The site on this target poses a mixed chemical problem. Its strands and loops expose hydrophobic side chains, which favor burial, beside amides, hydroxyls and backbone groups, which need hydrogen-bond partners once water is displaced. A binder has to accommodate both.

The target is the Down syndrome cell adhesion molecule-like protein of Trichonephila clavata, possibly a single domain of it: MAVSWFALSMILFTPSLSLNDVPQIGPFNFPGNIDVGMRASVQCAVMTGEPPFQFSWFKDGHKLADPHGISIGNFGDFISNLIISKVDANSNGNYTCKVSNSAGFDERSAVLSVKGVY

The starting design is a 63-residue minibinder with two helices: SILEDIEKYIQYLIEYVQEAQQRIAAAGDDDDDDDEFFFLQNLLERLIRAFFSVRRKIKAAAQ

Computed backbone of the complex, before any changes:
Amino acid sequence: MAVSWFALSMILFTPSLSLNDVPQIGPFNFPGNIDVGMRASVQCAVMTGEPPFQFSWFKDGHKLADPHGISIGNFGDFISNLIISKVDANSNGNYTCKVSNSAGFDERSAVLSVKGVY
Amino acid sequence: SILEDIEKYIQYLIEYVQEAQQRIAAAGDDDDDDDEFFFLQNLLERLIRAFFSVRRKIKAAAQ
């Protein structure tokens, strides 16, 4: 009785650990030649895993929940954009995208270096 | 296989469009050209959706 139910539960509740359900972020970099006053954009694109995805953005370890001068937008199921409309010295930093689903998460970071006047 | 070749080609296109969008964003010193940026954004989303569709078909064929 218990053995039969347990065997059926194991068959029906097969773990999907062999599937690529955990998100993976594609290439993630800023251009190297961004001067003060330019617009900077980076796309956090999910290349594997199962939607729905949750996107979070961080700068130097601090979550960007309501950032000034930064636009964060999700497009469809697979992309979150971070757009800095006019970069300045305060834009320098290490930007991290975190993508999660029910199976796990992935993180990618990119350094924005605003070129000074030299 | 044909599906794997298509997958690689779509991935190449995704990377190309990402770079193009970043170049347009960074190279423009006026921002009146948001239509081109938005167009590339939509193209990128469609390419990634197609990438996932092809990957699902590859997984189904391997099972």
């Amino acid at each position: 009785m218990a053995v039969s139910w347990f065997a059926l539960s194991m068959i029906l509740f097969t773990p999907s650990l062999s599937l690529n359900d955990v998100p993976q972020i594609g290439p993630f970099n800023f251009p190297g030649n961004i001067d003060v006053g330019m617009r900077a954009s980076v796309q956090c694109a999910v290349m594997t895993g199962e939607p729905p995805f949750q996107f979070s953005w961080f700068k130097d370890g601090h979550k960007l929940a309501d950032p000034h001068g930064i636009s964060i937008g999700n497009f469809g199921d697979f992309i979150s954009n971070l757009i800095i409309s006019k970069v300045d010295a305060n834009s320098n930093g290490n930007y991290t995208c975190k993508v999660s689903n029910s199976a796990g998460f992935d993180e990618r970071s990119a350094v924005l270096s605003v070129k000074g006047v030299y | 296989s044909i599906l794997e070749d298509i997958e690689k080609y779509i991935q190449y296109l995704i990377e190309y469009v990402q770079e193009a969008q970043q170049r347009i964003a960074a190279a423009g010193d006026d921002d009146d050209d948001d239509d081109e940026f938005f167009f590339l954004q939509n193209l990128l989303e469609r390419l990634i959706r197609a990438f996932f569709s092809v990957r699902r078909k590859i997984k189904a064929a391997a099972q």

Nothing here is measured: all structures and effects on binding are a model's predictions. Each trial makes one substitution in the parent, the best design so far, and is compared with it.

## Trial 1: position 51

Changing phenylalanine 51 to valine, in the binder's second helix, leaves the ranking about level. The ring packs against target Met47, which valine only grazes. Binder Arg55 gains a hydrogen bond to that methionine's backbone, perhaps compensating. The parent keeps Phe51.

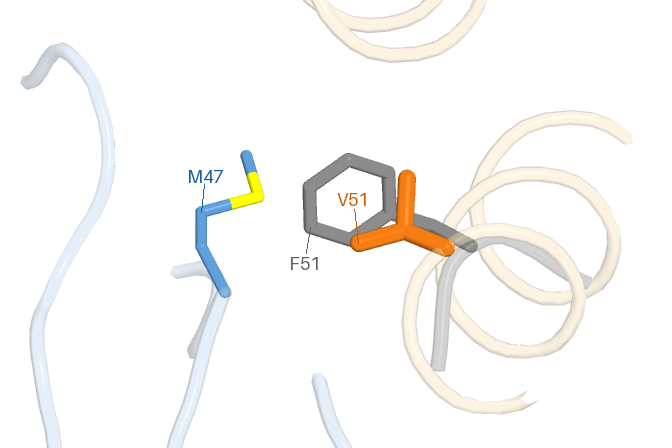
Phenylalanine 51 to valine beside target Met47, with the old side chain gray, the new one orange and target residues blue. These views use one predicted model apiece and draw its polar contacts as dashes; the text counts only contacts that most of the models share.

## Trial 2: position 22

With glutamine 22 to asparagine, in the first helix, the design ranks better. Both amides hydrogen-bond to the backbone of target Asn29 and pack on Pro31, but asparagine trades a bond with target Ser41 for one with Gln43. Binder Gln18 also gains a bond to Gln43's backbone, although binder Phe38 and Arg55 lose packing. The shorter amide seems to fit this polar patch more closely. This variant becomes the parent.

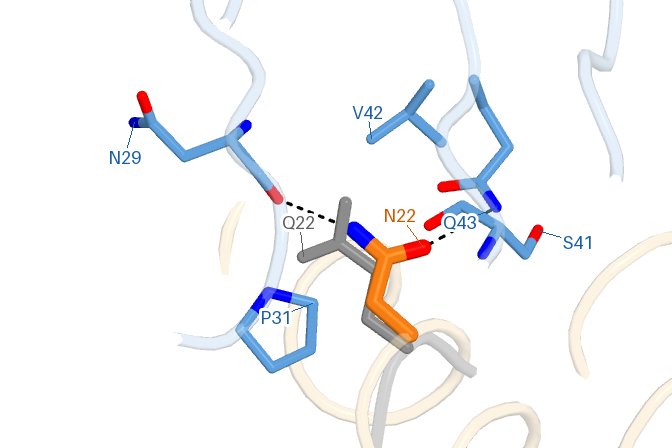
Glutamine 22 to asparagine among target Asn29, Pro31, Ser41 and Gln43.

## Trial 3: position 25

Alanine 25 to lysine, in the first helix, ranks far worse. The alanine's backbone hydrogen-bonds to target Arg39, whereas the variant cannot be placed reliably. A long, positive side chain may suffer both crowding and repulsion there.

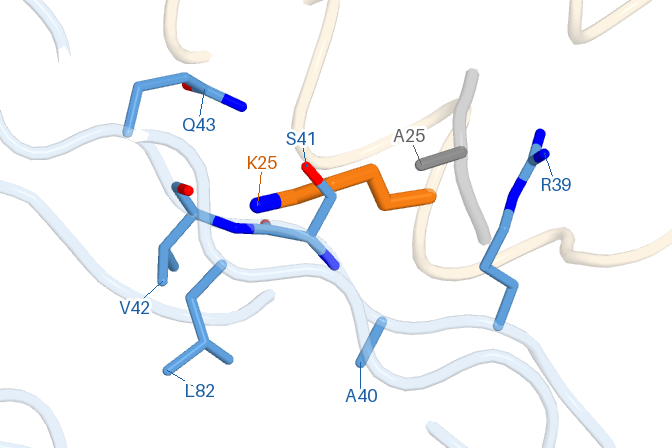
Alanine 25 to lysine near target Arg39 and Ser41, with the variant laid onto the parent's pose.

## Trial 4: position 59

Lysine 59 to glutamate, late in the second helix, ranks about the same. Lysine only brushes target Asn20 and glutamate finds no lasting partner, which may explain why reversing the charge matters little. Lys59 stays.

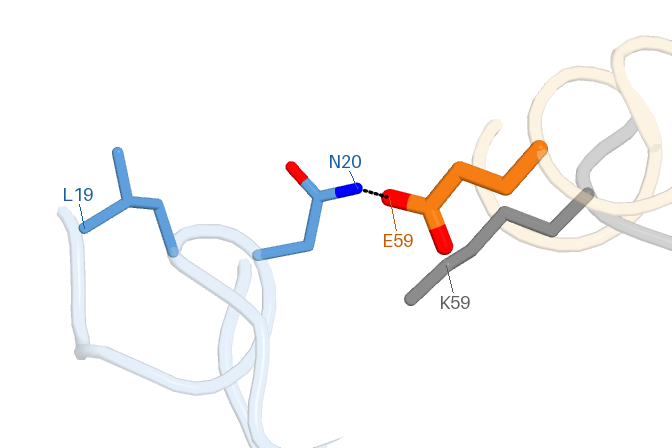
Lysine 59 to glutamate near target Leu19 and Asn20.

## Trial 5: position 26

The design ranks far worse with alanine 26 to valine, at the end of the first helix. Alanine lightly touches target Met38 and Arg39; valine packs on Pro31 and Ile34 and forms a backbone-to-backbone bond with Arg39. These added contacts do not explain the drop.

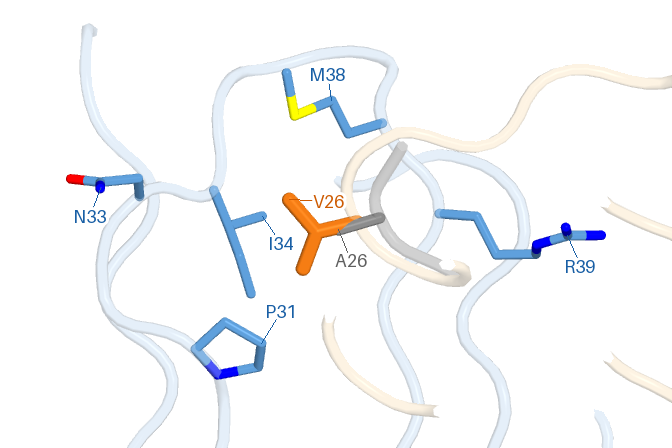
Alanine 26 to valine among target Pro31, Ile34, Met38 and Arg39.

## Trial 6: position 25

Alanine 25 to leucine ranks worse. Packing on target Arg39, Ser41 and Ile83 replaces the backbone bond to Arg39. Meanwhile binder Asn22 loses its bond to target Asn29, and binder Phe37 leaves target Ser41. As with lysine, bulk here appears to disturb the fit.

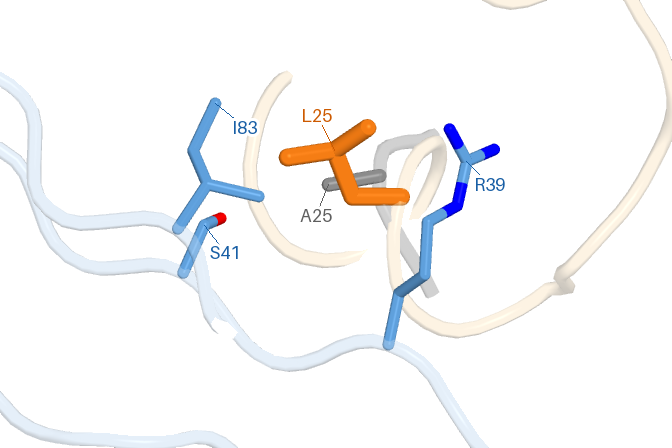
Alanine 25 to leucine against target Arg39, Ser41 and Ile83, with the parent laid onto the new pose.

## Trial 7: position 45

Glutamate 45 to glutamine, in the second helix, makes little difference to the ranking. Glutamate packs on target Phe75 and Ile79, while glutamine skims these and Gly76. The charge seems dispensable, but the parent retains Glu45.

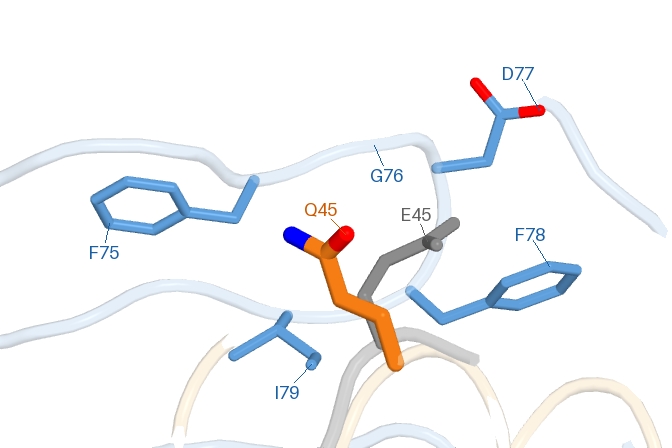
Glutamate 45 to glutamine near target Phe75, Gly76 and Ile79.

## Trial 8: position 51

With phenylalanine 51 to leucine, the design ranks worse. Like valine, leucine all but loses target Met47, so that loss alone cannot be the reason. The cost may lie farther away: despite new packing elsewhere, binder Gln18 loses its bond to target Gln43, and binder Asn22 lets go of target Asn29 and Pro31.

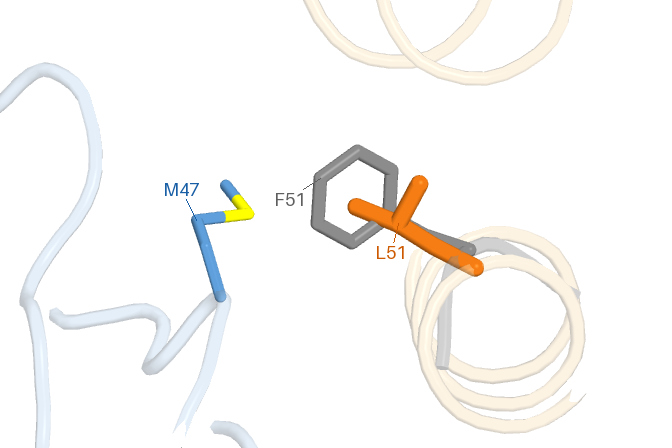
Phenylalanine 51 to leucine beside target Met47.

## Trial 9: position 44

Leucine 44 to valine, midway along the second helix, ranks worse. Leucine packs on target Gln43 and Ile79, but valine reaches only Ile79. The binder shifts, gaining contacts with target Pro27 and Met47 while losing hydrogen bonds from its own Asn22 and Ala25. Leucine's reach may help hold the pose.

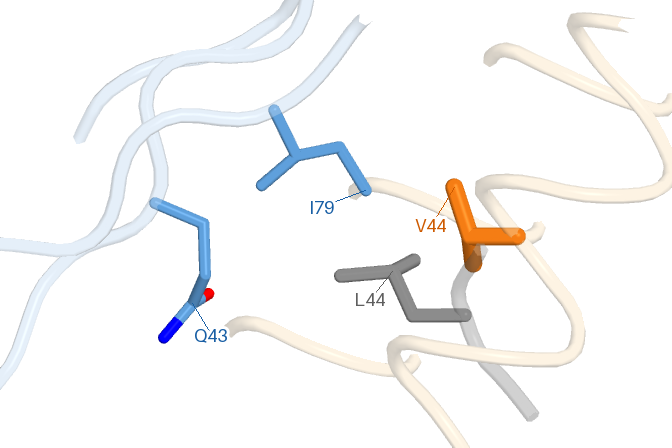
Leucine 44 to valine beside target Gln43 and Ile79.

## Trial 10: position 26

Alanine 26 to lysine ranks far worse. Alanine's light contact with target Met38 and Arg39 gives way to a complex with no dependable pose. Since valine also fares badly, size is a likelier shared cause than charge.

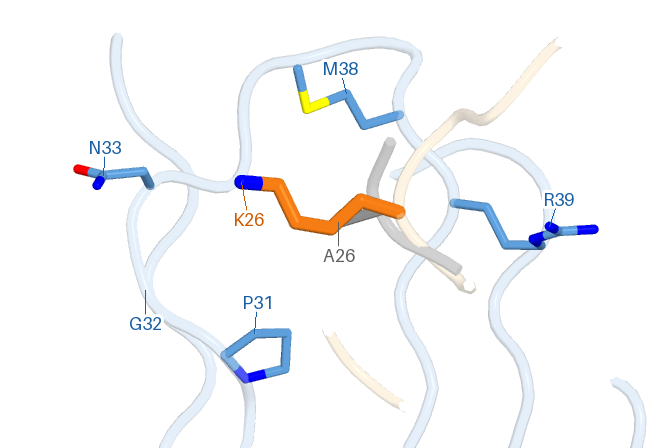
Alanine 26 to lysine near target Pro31, Met38 and Arg39.

## Trial 11: position 21

A worse ranking follows glutamine 21 to serine, in the first helix. Both residues make only glancing contact with target Gln43, so the contacts offer no explanation. Serine's weaker preference for helices might contribute.

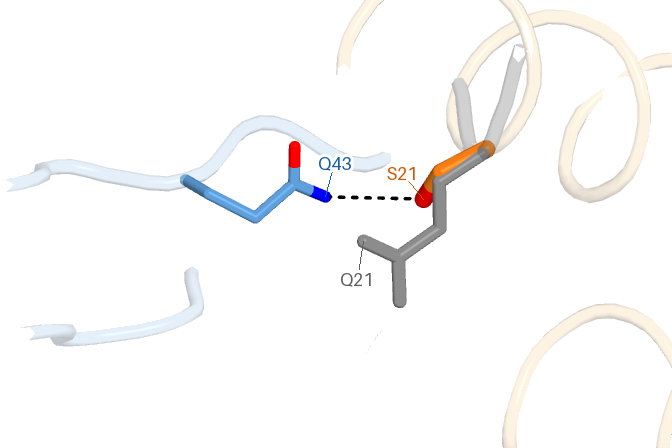
Glutamine 21 to serine near target Gln43.

## Trial 12: position 44

Leucine 44 to isoleucine ranks far worse. Where leucine rests on target Gln43 and Ile79, its isomer yields no trustworthy arrangement. Isoleucine, like valine, branches next to the backbone, suggesting that shape matters beyond hydrophobicity.

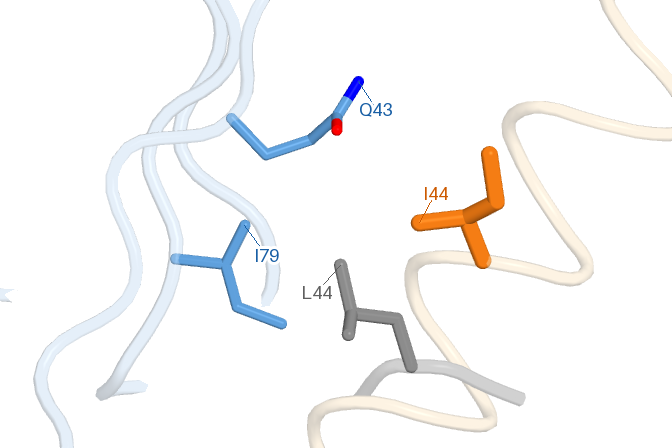
Leucine 44 to isoleucine beside target Gln43 and Ile79.

## Trial 13: position 22

The design ranks far worse with asparagine 22 to isoleucine. Packing on target Pro31 survives, but a hydrocarbon cannot keep the hydrogen bonds to target Asn29 and Gln43. Binder Gln18 and Leu44 also lose hold of Gln43. This patch appears to need a polar partner.

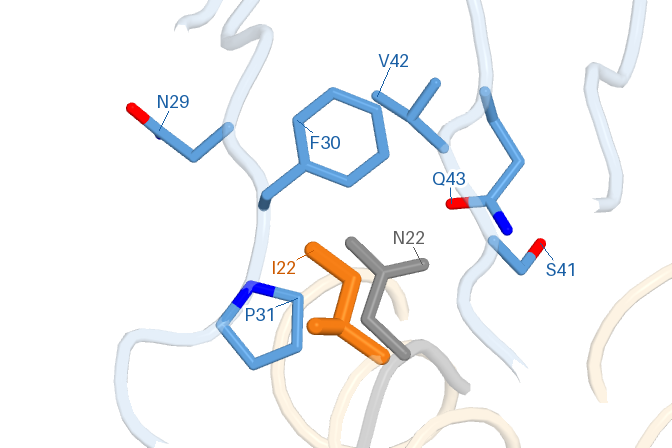
Asparagine 22 to isoleucine among target Asn29, Pro31, Ser41 and Gln43.

## Trial 14: position 28

Glycine 28 to glutamate, in the loop between the helices, ranks worse. Glycine has no stable target contact, and glutamate merely grazes target Met38. The binder nevertheless shifts, losing hydrogen bonds from its Asn22 and Ala25. Glycine may permit a turn that positions them.

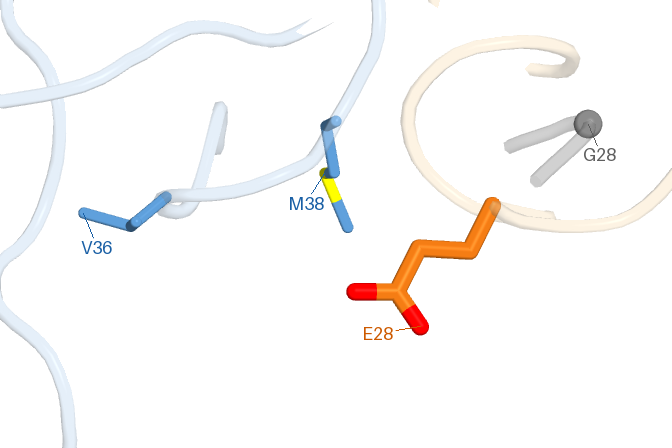
Glycine 28 to glutamate near target Val36 and Met38, with the parent laid onto the new pose.

## Trial 15: position 45

With glutamate 45 to serine, the design ranks far worse. Glutamate lies against target Phe75 and Ile79, while the variant's placement is uncertain. Since glutamine is tolerated, side-chain length or helix stability probably matters more than charge.

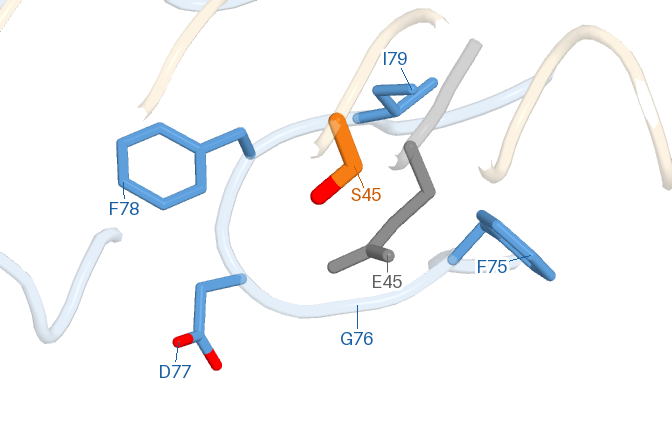
Glutamate 45 to serine near target Phe75 and Ile79.

## Trial 16: position 44

Leucine 44 to glutamine ranks far worse. No convincing pose replaces leucine's packing on target Gln43 and Ile79. An amide may be costly to bury here; taken with valine and isoleucine, this suggests that both leucine's shape and its nonpolar character count.

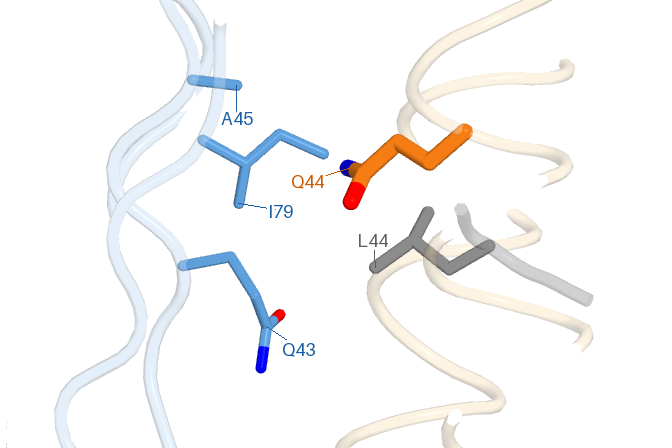
Leucine 44 to glutamine near target Gln43, Ala45 and Ile79.

## Trial 17: position 37

Phenylalanine 37 to tyrosine, early in the second helix, ranks better. The ring still packs on target Ser41 and Ile83, and the residue now hydrogen-bonds to Ser41 and Asn81. Adding a hydroxyl likely satisfies these polar neighbors without sacrificing packing. Tyr37 joins Asn22 in the parent.

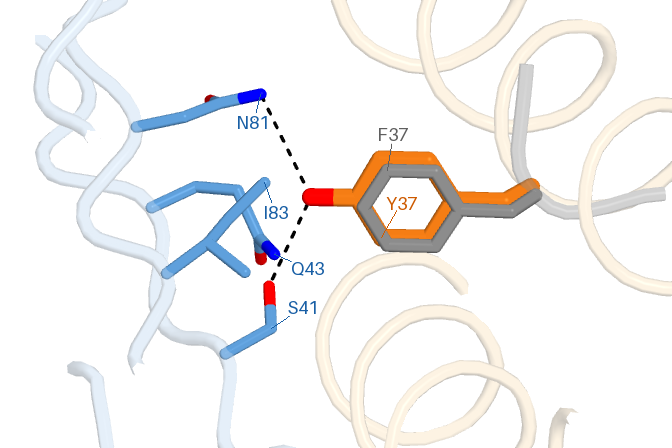
Phenylalanine 37 to tyrosine among target Ser41, Asn81 and Ile83.

## Trial 18: position 52

The design ranks better with phenylalanine 52 to histidine, in the second helix. Histidine preserves packing on target Met47, Thr48 and Phe78, and exchanges packing on Val46 for a hydrogen bond to its backbone. A polar ring seems to suit this loop, even though binder Ile14 and Arg49 lose packing. His52 is carried forward.

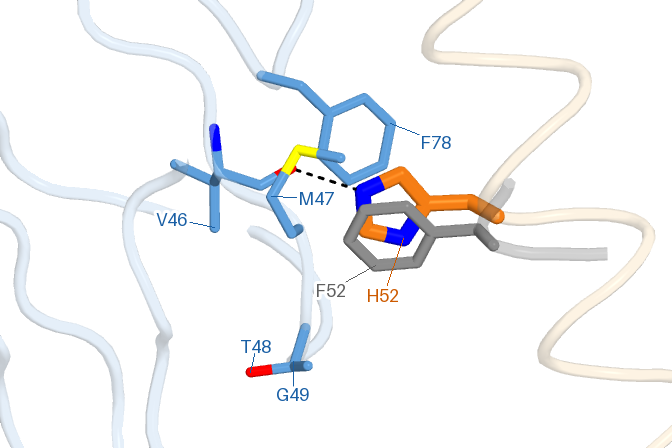
Phenylalanine 52 to histidine among target Val46, Met47, Thr48 and Phe78.

## Trial 19: position 41

Glutamine 41 to leucine, in the second helix, ranks far worse. Glutamine packs on target Phe75 and hydrogen-bonds to Asn81; leucine packs on both and on Gln43, but cannot form that bond. The pose shifts, and binder Gln18 and Asn22 lose their hydrogen bonds. The amide probably helps keep the binder aligned.

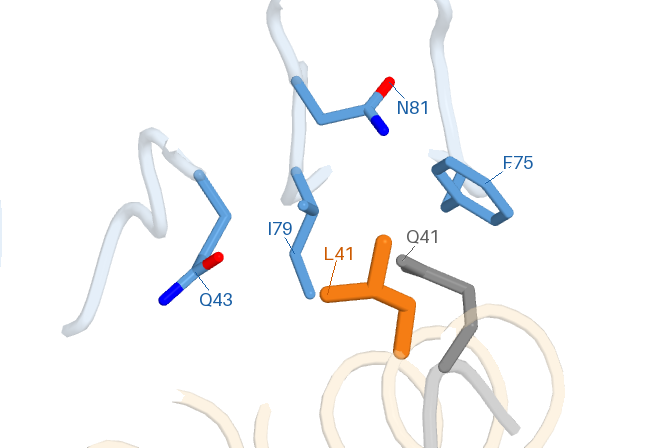
Glutamine 41 to leucine among target Gln43, Phe75 and Asn81.

## The resulting design

The best design combines glutamine 22 to asparagine, phenylalanine 37 to tyrosine and phenylalanine 52 to histidine. It ranks far better than the start, and its interface is predicted with confidence.

Its sequence is: SILEDIEKYIQYLIEYVQEAQNRIAAAGDDDDDDDEYFFLQNLLERLIRAFHSVRRKIKAAAQ

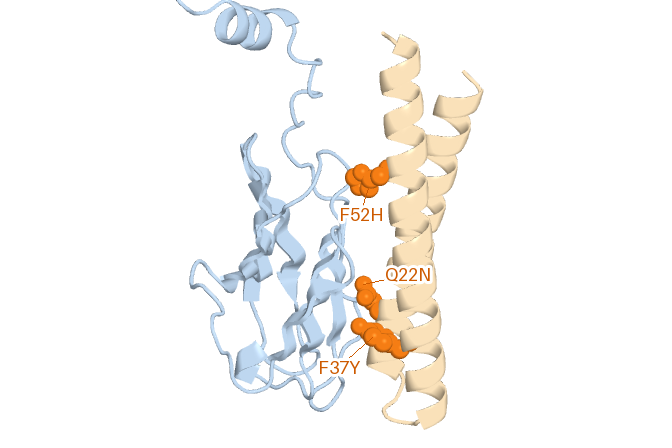
The final complex, with the target pale blue, the binder pale orange and side chains that differ from the start as orange spheres.

## What this target wants

The predictions favor polar groups placed precisely around a hydrophobic center. On the binder's first helix, they favor a short amide at 22, facing target Asn29, Ser41 and Gln43, supported by glutamine at 18 and a backbone bond from position 25 to target Arg39.

On the second helix, they favor tyrosine at 37 against target Ser41 and Ile83, an amide at 41 for Asn81, and histidine at 52 for the backbone of Val46. Between these, binder Leu44 and a long side chain at 45 cover target Ile79. Binder Ile48 packs there too, and binder Asp34, Arg56 and Lys59 form modelled salt bridges with target Arg39, Glu50 and Asp21, though no trial shows that these are needed.

The predictions disfavor enlarging binder Ala25 or Ala26, replacing Leu44 or Gly28, putting serine at 21 or 45 or leucine at 51, and exchanging the amides at 22 and 41 for hydrocarbons. Extra packing alone is a poor guide: the favored substitutions keep most of their packing while finding a new hydrogen-bond partner.